The target is a PIN domain-containing protein from Verrucomicrobiota: MDLFLDTSVLLSACGSDKGASRYILESANDYDWNLISAHYCREETSRNLCKLGESAQDYFDKHLDRLIDWQLNALTADDIIVFEKAKDRPVLISALASKPDALLTLDRADFHNRLGRQFYGIAIRTPGEWLMEQRDTGLL

The starting design is a 63-residue minibinder: QSHDELILLSIKSRVEYAIFKKNPDTVSFDEFLEIMEESGADPSHYKAGLKLYSEIVSASQNQ

Co-folded model of the target and the binder:
């Protein structure tokens, strides 16, 4: 499975060692999850790490950065036509270009309320929702 | 991303993990307050934190 992690998930994984975001990063190899994100999300994360303290910066540098397959944005002409609802959201554009199985985000109000629980075949979930669904389906 | 927003993200991530580990049990209010404190919350975060807690607990019960 390909999981696109947005900036909110990346930051919370760095900021909290007891959180669902961190658990997903550390469990991904065991469950064969491919963790992807955009260079845009990497830059946004890097700009905010100083606000989370030295342990968050350490986790990014020593662990998170090498666990994520950082994607360049690449949209086809067909993708451009269908992203009208997404055109002002660089993260959503990046997710559409990467074609993951799920977009994981903690910004539920911005994504979930505007786009619902699925967008062009991409599931939209929080880290906790993702984990609960994987457990409920028996994959965990 | 303000410092306040980052604190609330940390709280949300930890509450979600606690619910995941405790399923079918939920996160108690006392556990939520402990998560708030450990995440560096102060009194200015409690209104937003309570909203997050209520939303997350409600969503987990509707699965």
């Amino acid at each position: 499975m390909d999981l696109f992690l947005d900036t909110s998930v990346l930051l919370s994984a760095c900021g909290s060692d007891k959180g669902a975001s961190r658990y997903i990063l550390e469990s991904a190899n065991d469950y064969d999850w491919n963790l992807i994100s955009a260079h845009y999300c990497r830059e946004e994360t890097s700009r905010n790490l100083c606000k989370l303290g030295e342990s968050a910066q350490d986790y990014f540098d020593k662990h998170l950065d090498r666990l994520i397959d950082w994607q360049l944005n690449a949209l086809t002409a067909d993708d451009i036509i269908v992203f009208e609802k997404a055109k002002d959201r660089p993260v959503l554009i990046s997710a559409l270009a990467s074609k993951p199985d799920a977009l994981l985000t903690l910004d539920r109000a911005d994504f979930h309320n505007r786009l619902g629980r699925q967008f062009y075949g991409i599931a939209i979930r929080t880290p906790g929702e993702w984990l609960m669904e994987q457990r409920d389906t028996g994959l965990l | 991303q303000s410092h306040d927003e980052l604190i609330l993200l940390s709280i949300k991530s930890r509450v979600e993990y606690a619910i995941f580990k405790k399923n079918p049990d939920t996160v108690s209010f006392d556990e939520f307050l402990e998560i708030m404190e450990e995440s560096g919350a102060d009194p200015s975060h409690y209104k937003a934190g309570l909203k997050l807690y209520s939303e997350i607990v409600s969503a987990s019960q509707n699965q």

The site is mostly helical. The binder's N-terminus lies by target L11, N48 and K51, and its first helix runs past target L106 and A20 toward Y23, L131, M132 and R135. Every structure and outcome here is computed, not measured in an experiment. Each design alters the parent, meaning the best binder so far, and is compared with it.

## Design 1

Binder S2 grazes target K51, and binder S10 grazes target G15 and S16. What happens when S2Y and S10Y put aromatic rings there?

Result: Predicted binding is much weaker, with no reliable pose. The serines make so little contact that the tyrosines themselves may be the problem, though either could be responsible.

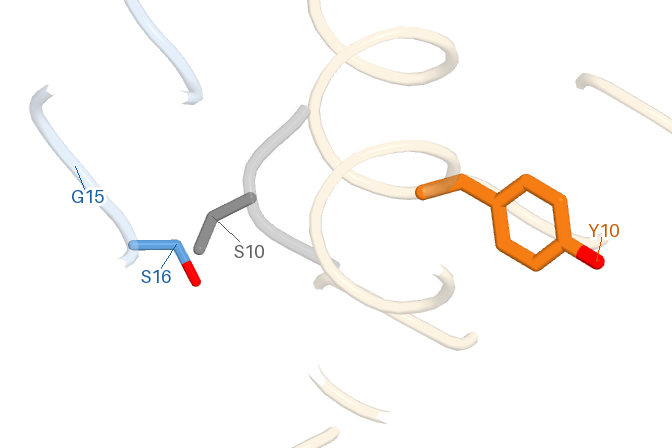
S10Y is overlaid on the parent's pose near target G15 and S16, with the old side chain gray, the new one orange and target residues blue. Only one of the repeated predictions is pictured each time, with dashes for its possible hydrogen bonds; the discussion ignores those that don't recur across predictions.

## Design 2

Binder L9 rests against target S8 and L106, while Q63 skims target E129, M132 and D136. How do L9V and Q63H fare?

Result: The pair is predicted to weaken binding greatly, and the complex becomes uncertain. Valine is shorter than leucine and less comfortable in a helix, which may matter, but histidine could share the blame.

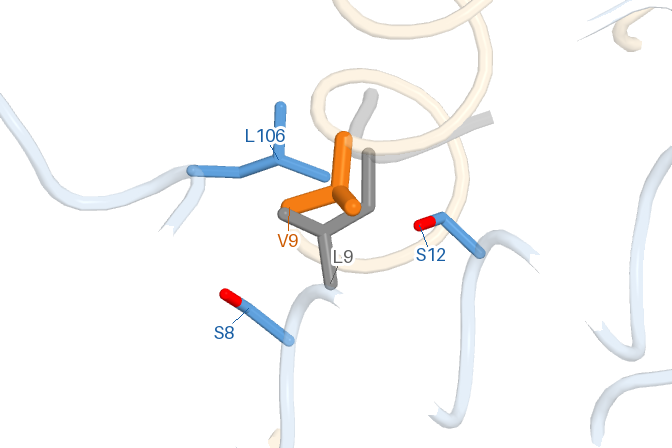
L9V is shown with target S8, S12 and L106.

## Design 3

Binder Q1 touches target L11 and N48 and makes a backbone hydrogen bond to K51. Q63 has only its faint contacts. What do Q1T and Q63F do?

Result: Predicted binding is stronger, and this becomes the parent. T1 keeps just the bond to target K51, while F63 settles against target E129 and M132. A ring covering methionine is a plausible gain, although the changes are not separated.

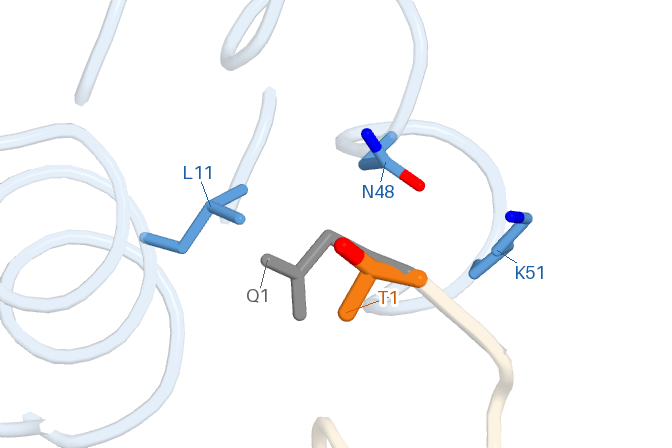
Q1T is shown with target L11, N48 and K51.

## Design 4

Binder F20 lies among target Y23, L131, M132, R135 and L140, with a backbone hydrogen bond to R135. Binder N23 touches target M132. What follows from F20D and N23F?

Result: This is expected to be a far weaker binder, with no dependable placement. Aspartate probably suits the largely hydrophobic patch poorly, and a ring at position 23 evidently does not compensate.

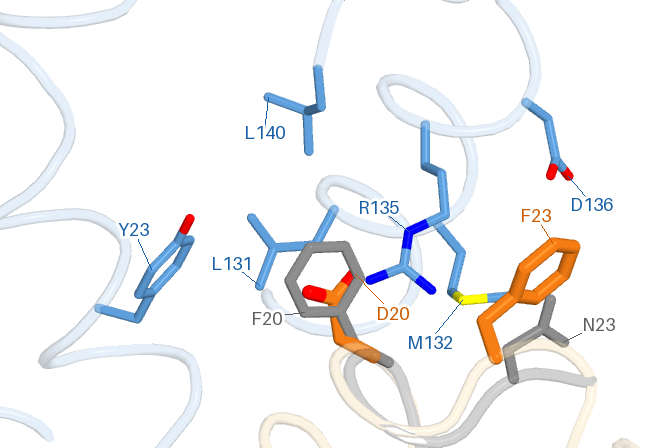
F20D and N23F are overlaid on the parent's pose near target Y23, L131, M132 and R135.

## Design 5

Binder H3 starts out hydrogen-bonded to the backbone of target K51, and F20 occupies the patch around target L131. How does the site take H3F and F20W?

Result: Predicted binding is sharply reduced, and no convincing pose emerges. Tryptophan may be the wrong shape for the patch, or position 3 may need its polar ring.

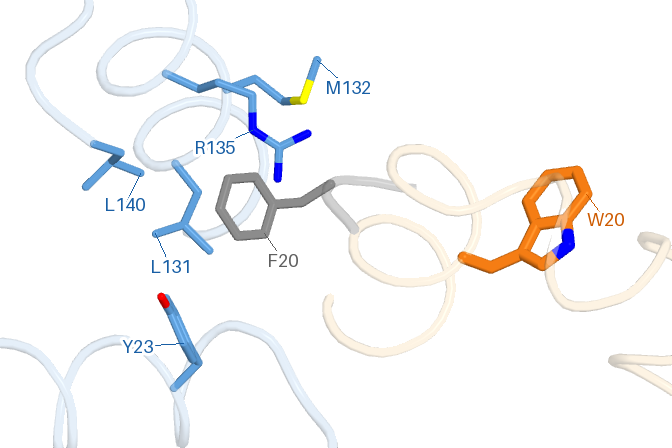
F20W is overlaid on the parent's pose near target Y23, L131, M132, R135 and L140.

## Design 6

Binder S10 hardly reaches target G15 and S16, and Y17 lies over target G19, A20 and Y23. What is the effect of S10Q and Y17L?

Result: The changes are predicted to strengthen binding, and both carry forward. Q10 now sits against target G15, and L17 keeps the tyrosine's partners. Glutamine's reach may close a gap while leucine supplies enough nonpolar surface, but neither earns the credit alone.

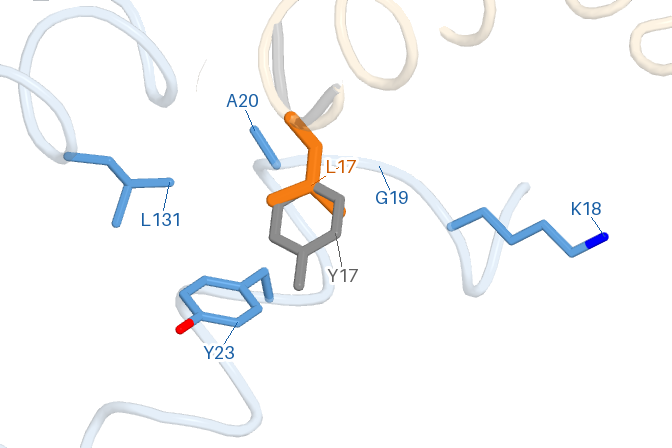
Y17L is shown with target K18, G19, A20, Y23 and L131.

## Design 7

Binder T1 bonds through the backbone to target K51. Binder E16 hydrogen-bonds to target T126 and the backbone of G128, which it also lies against. What comes of T1Q and E16Q?

Result: Predicted binding is weaker. Both glutamines keep these contacts, so the contacts do not explain the loss. A charged carboxylate may accept hydrogen bonds better than an amide, or undoing Q1T may be the cost.

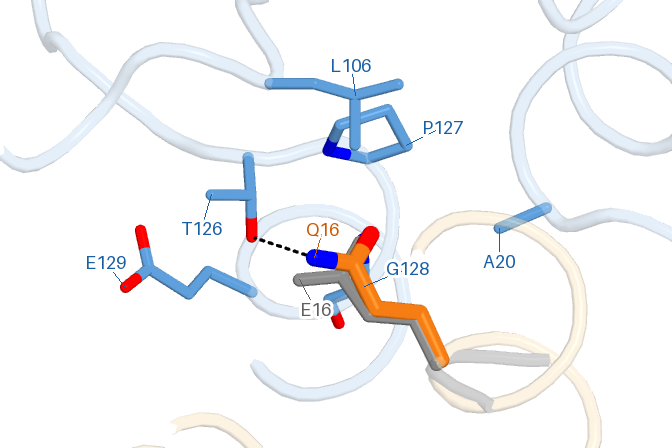
E16Q is shown with target L106, T126, G128 and E129.

## Design 8

Binder H3 now only brushes target K51, while E16 holds target T126 and G128. What if H3E accompanies E16Q?

Result: Predicted binding is far weaker, and the pose is uncertain. Since design 7 keeps a pose with E16Q, suspicion falls partly on H3E. Histidine's slight contact does not explain why.

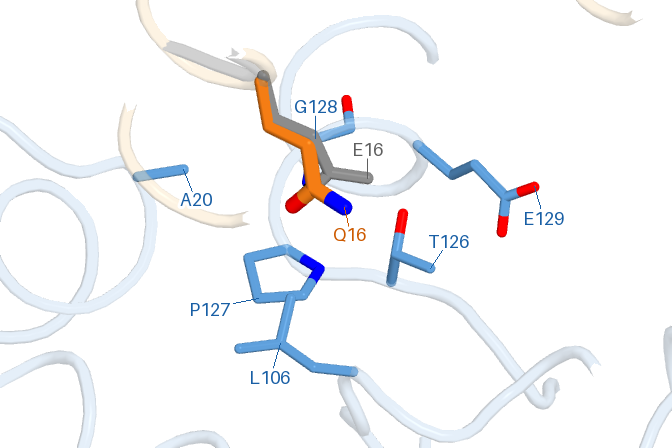
E16Q is shown with target A20, T126, P127 and G128.

## Design 9

Binder L9 contacts target S8 and L106. Binder K12 leans on target L106 and hydrogen-bonds to its backbone. Where do L9F and K12S lead?

Result: Predicted binding is improved, giving a new parent. F9 extends its contact to target D107, and binder S12 hydrogen-bonds to target R108. Binder E16 gains a salt bridge to R108, and T1 a hydrogen bond to target E44. The ring probably covers more surface, while removing lysine may let the like-charged arginine approach. The two effects cannot be told apart.

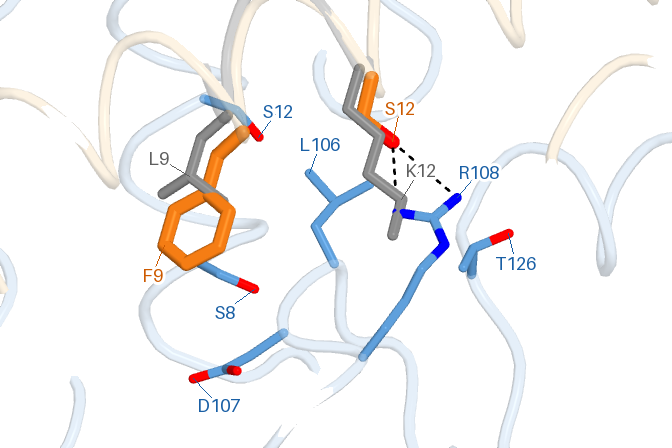
L9F and K12S are shown with target S8, L106, D107 and R108.

## Design 10

Binder S13 hydrogen-bonds to target A20 and S21, largely through their backbone. E16 links target R108, T126 and G128. What do S13Q and E16V bring?

Result: The design is expected to be a much weaker binder and has no trustworthy pose. Glutamine may crowd a spot where the backbones meet, and valine can make neither a salt bridge nor side-chain hydrogen bonds.

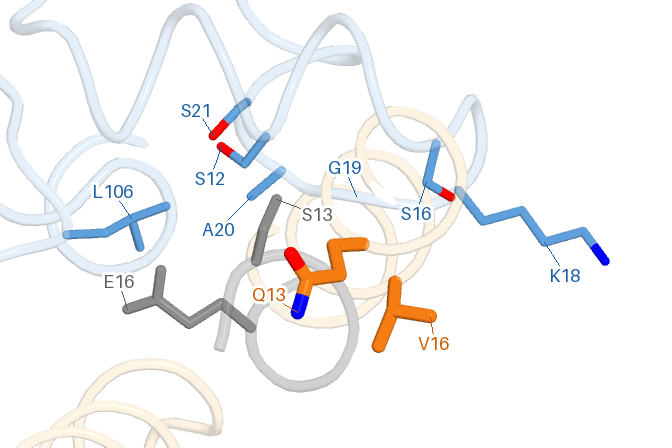
S13Q and E16V are overlaid on the parent's pose near target A20, S21 and L106.

## Design 11

Binder R14 lies against target K18, putting like charges together, and E16 pairs with target R108. How do R14S and E16A play out?

Result: Together they are predicted to weaken binding severely, leaving the pose unresolved. Any relief from repulsion is probably outweighed by losing glutamate's polar bonds, though arginine's contact may also count.

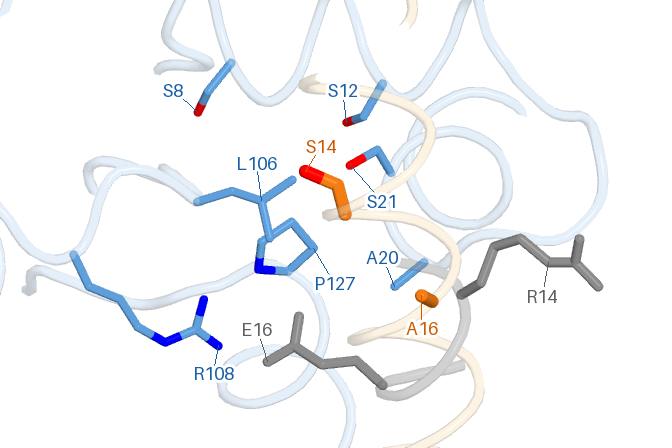
E16A and R14S are overlaid on the parent's pose near target A20, S21, L106 and R108.

## Design 12

Binder T1 hydrogen-bonds to target E44 and K51, and F20 spans the patch from target Y23 to L140. What happens with T1N and F20L?

Result: Predicted binding is greatly reduced. N1 keeps both bonds. L20 still meets target L131, M132 and R135 but loses Y23 and L140, making poorer coverage of the patch the likelier cause.

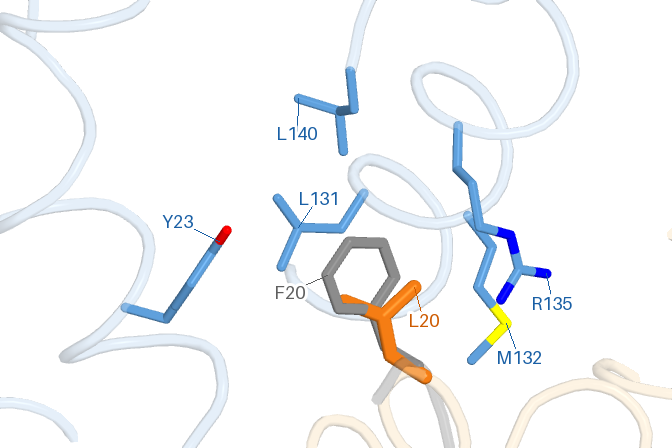
F20L is shown with target Y23, L131, M132, R135 and L140.

## Design 13

Binder Q10 now touches target G15 and S16 and hydrogen-bonds to the backbone of target S12. F20 sits in its hydrophobic patch. What about Q10N and F20I?

Result: This is expected to be a far weaker binder. N10 retains only target G15. I20 touches target G128, L131 and M132 and keeps the backbone bond to R135, but no longer lies against Y23, R135 or L140. Both replacements appear to have too little reach.

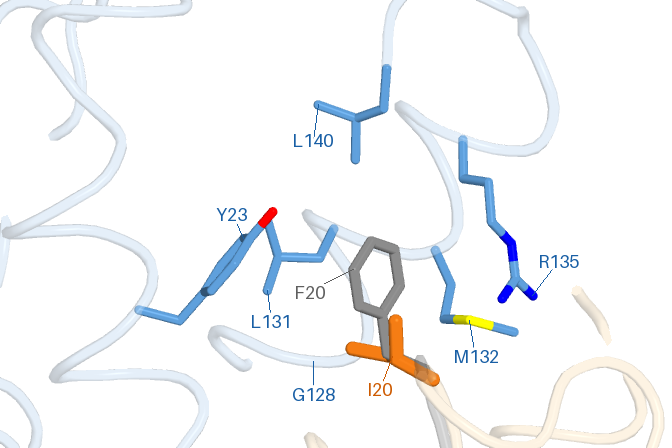
F20I is shown with target Y23, G128, L131, M132 and L140.

## Design 14

Binder N23 now touches target R135, and F63 covers target E129, M132 and E133. What do the charges of N23E and F63R do?

Result: Predicted binding is essentially unchanged, and the parent stays. E23 makes no lasting contact. R63 keeps target M132 and forms a salt bridge with D136, but sits near the like-charged R135. Binder D25 also pairs with target R135. The new charge pairs may roughly offset the repulsion and lost packing.

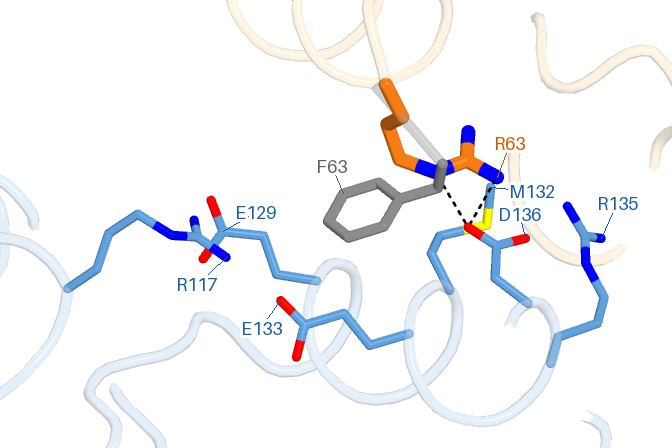
F63R is shown with target E129, M132, R135 and D136.

## Design 15

Binder I56, in the third helix, grazes target R108, while F63 lies across target E129, M132 and E133. What results from I56V and F63L?

Result: The pair is predicted to weaken binding. V56 still grazes target R108, but binder L52 loses its contact there, and L63 touches only target M132. Leucine may give up the ring's coverage without offering a salt bridge in return.

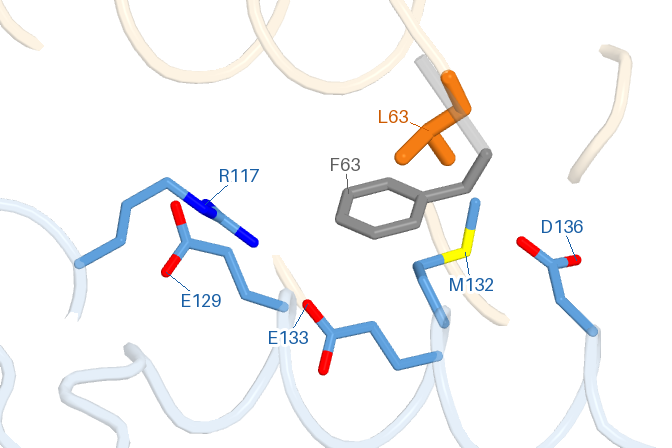
F63L is shown with target E129, M132 and E133.

## Design 16

Binder Q10 contacts target S12, G15 and S16, and F20 contacts the patch around target L131. How do Q10W and F20M compare?

Result: Predicted binding is much weaker. M20 keeps all of phenylalanine's partners, and W10 reaches target L52 but loses the hydrogen bond to target S12. Binder T1 and S13 also lose hydrogen bonds to target E44 and S21. Tryptophan may nudge the helix out of place, or flexible methionine may fill the patch less well than a ring.

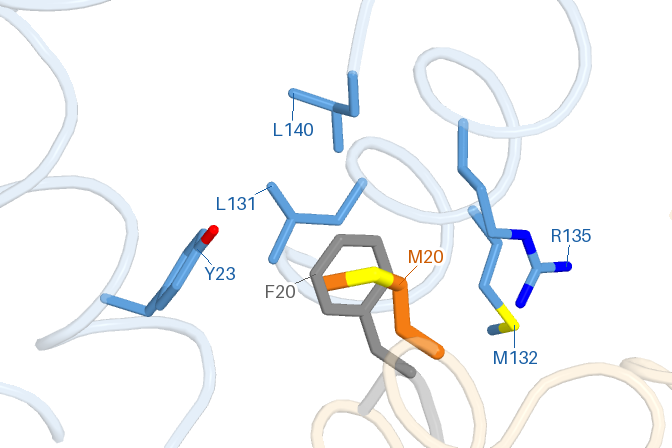
F20M is shown with target Y23, L131, M132, R135 and L140.

## Design 17

Binder Q10 bonds to the backbone of target S12, and binder S13 to target A20 and S21. What do Q10Y and S13A do?

Result: Predicted binding is far weaker, with no credible pose. Alanine lacks serine's hydroxyl, and tyrosine at position 10 also features in the loss in design 1. Either change could disrupt the hydrogen bonding along this helix.

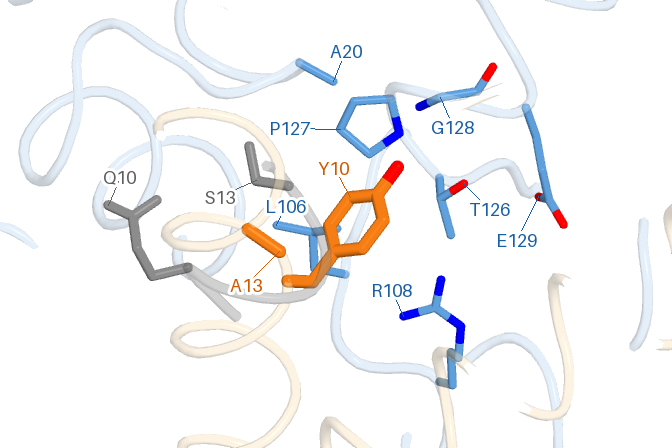
S13A and Q10Y are overlaid on the parent's pose, with target A20, L106, R108 and T126 drawn.

## What the target wants

The best overall is design 9: TSHDELILFQISSRVELAIFKKNPDTVSFDEFLEIMEESGADPSHYKAGLKLYSEIVSASQNF

It carries Q1T, L9F, S10Q, K12S, Y17L and Q63F. Its interface is modelled with confidence, and its predicted binding is much stronger than the starting design's.

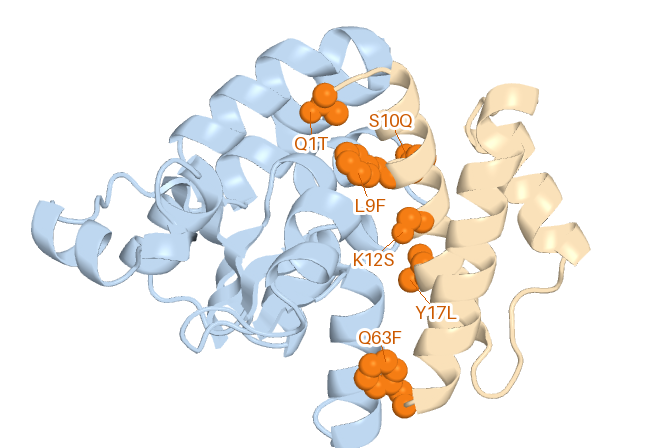
The final complex has the target in pale blue, the binder in pale orange and the side chains that differ from the start as orange spheres.

Because changes come in pairs, preferences at single positions are inferences. The predictions favor a first helix with hydrophobic anchors around a polar center. Binder L6 lies on target L11, K51 and L52, F9 on target L106 and D107, and L17 on target A20 and Y23. Position 20 favors phenylalanine against target Y23, L131, M132, R135 and L140, since every replacement tried, even a hydrophobic one, accompanies a large predicted loss.

In the center, the predictions favor glutamine at binder position 10 to reach the target backbone, serines at 12 and 13 to bond with target R108 and A20/S21, and glutamate at 16 to join target R108, T126 and G128. At the ends, threonine suits position 1 and phenylalanine suits 63, where arginine paired with N23E does about as well.

The predictions argue against neutralizing binder E16, replacing F20, S13 or H3, shortening position 9, or putting an aromatic ring at position 10.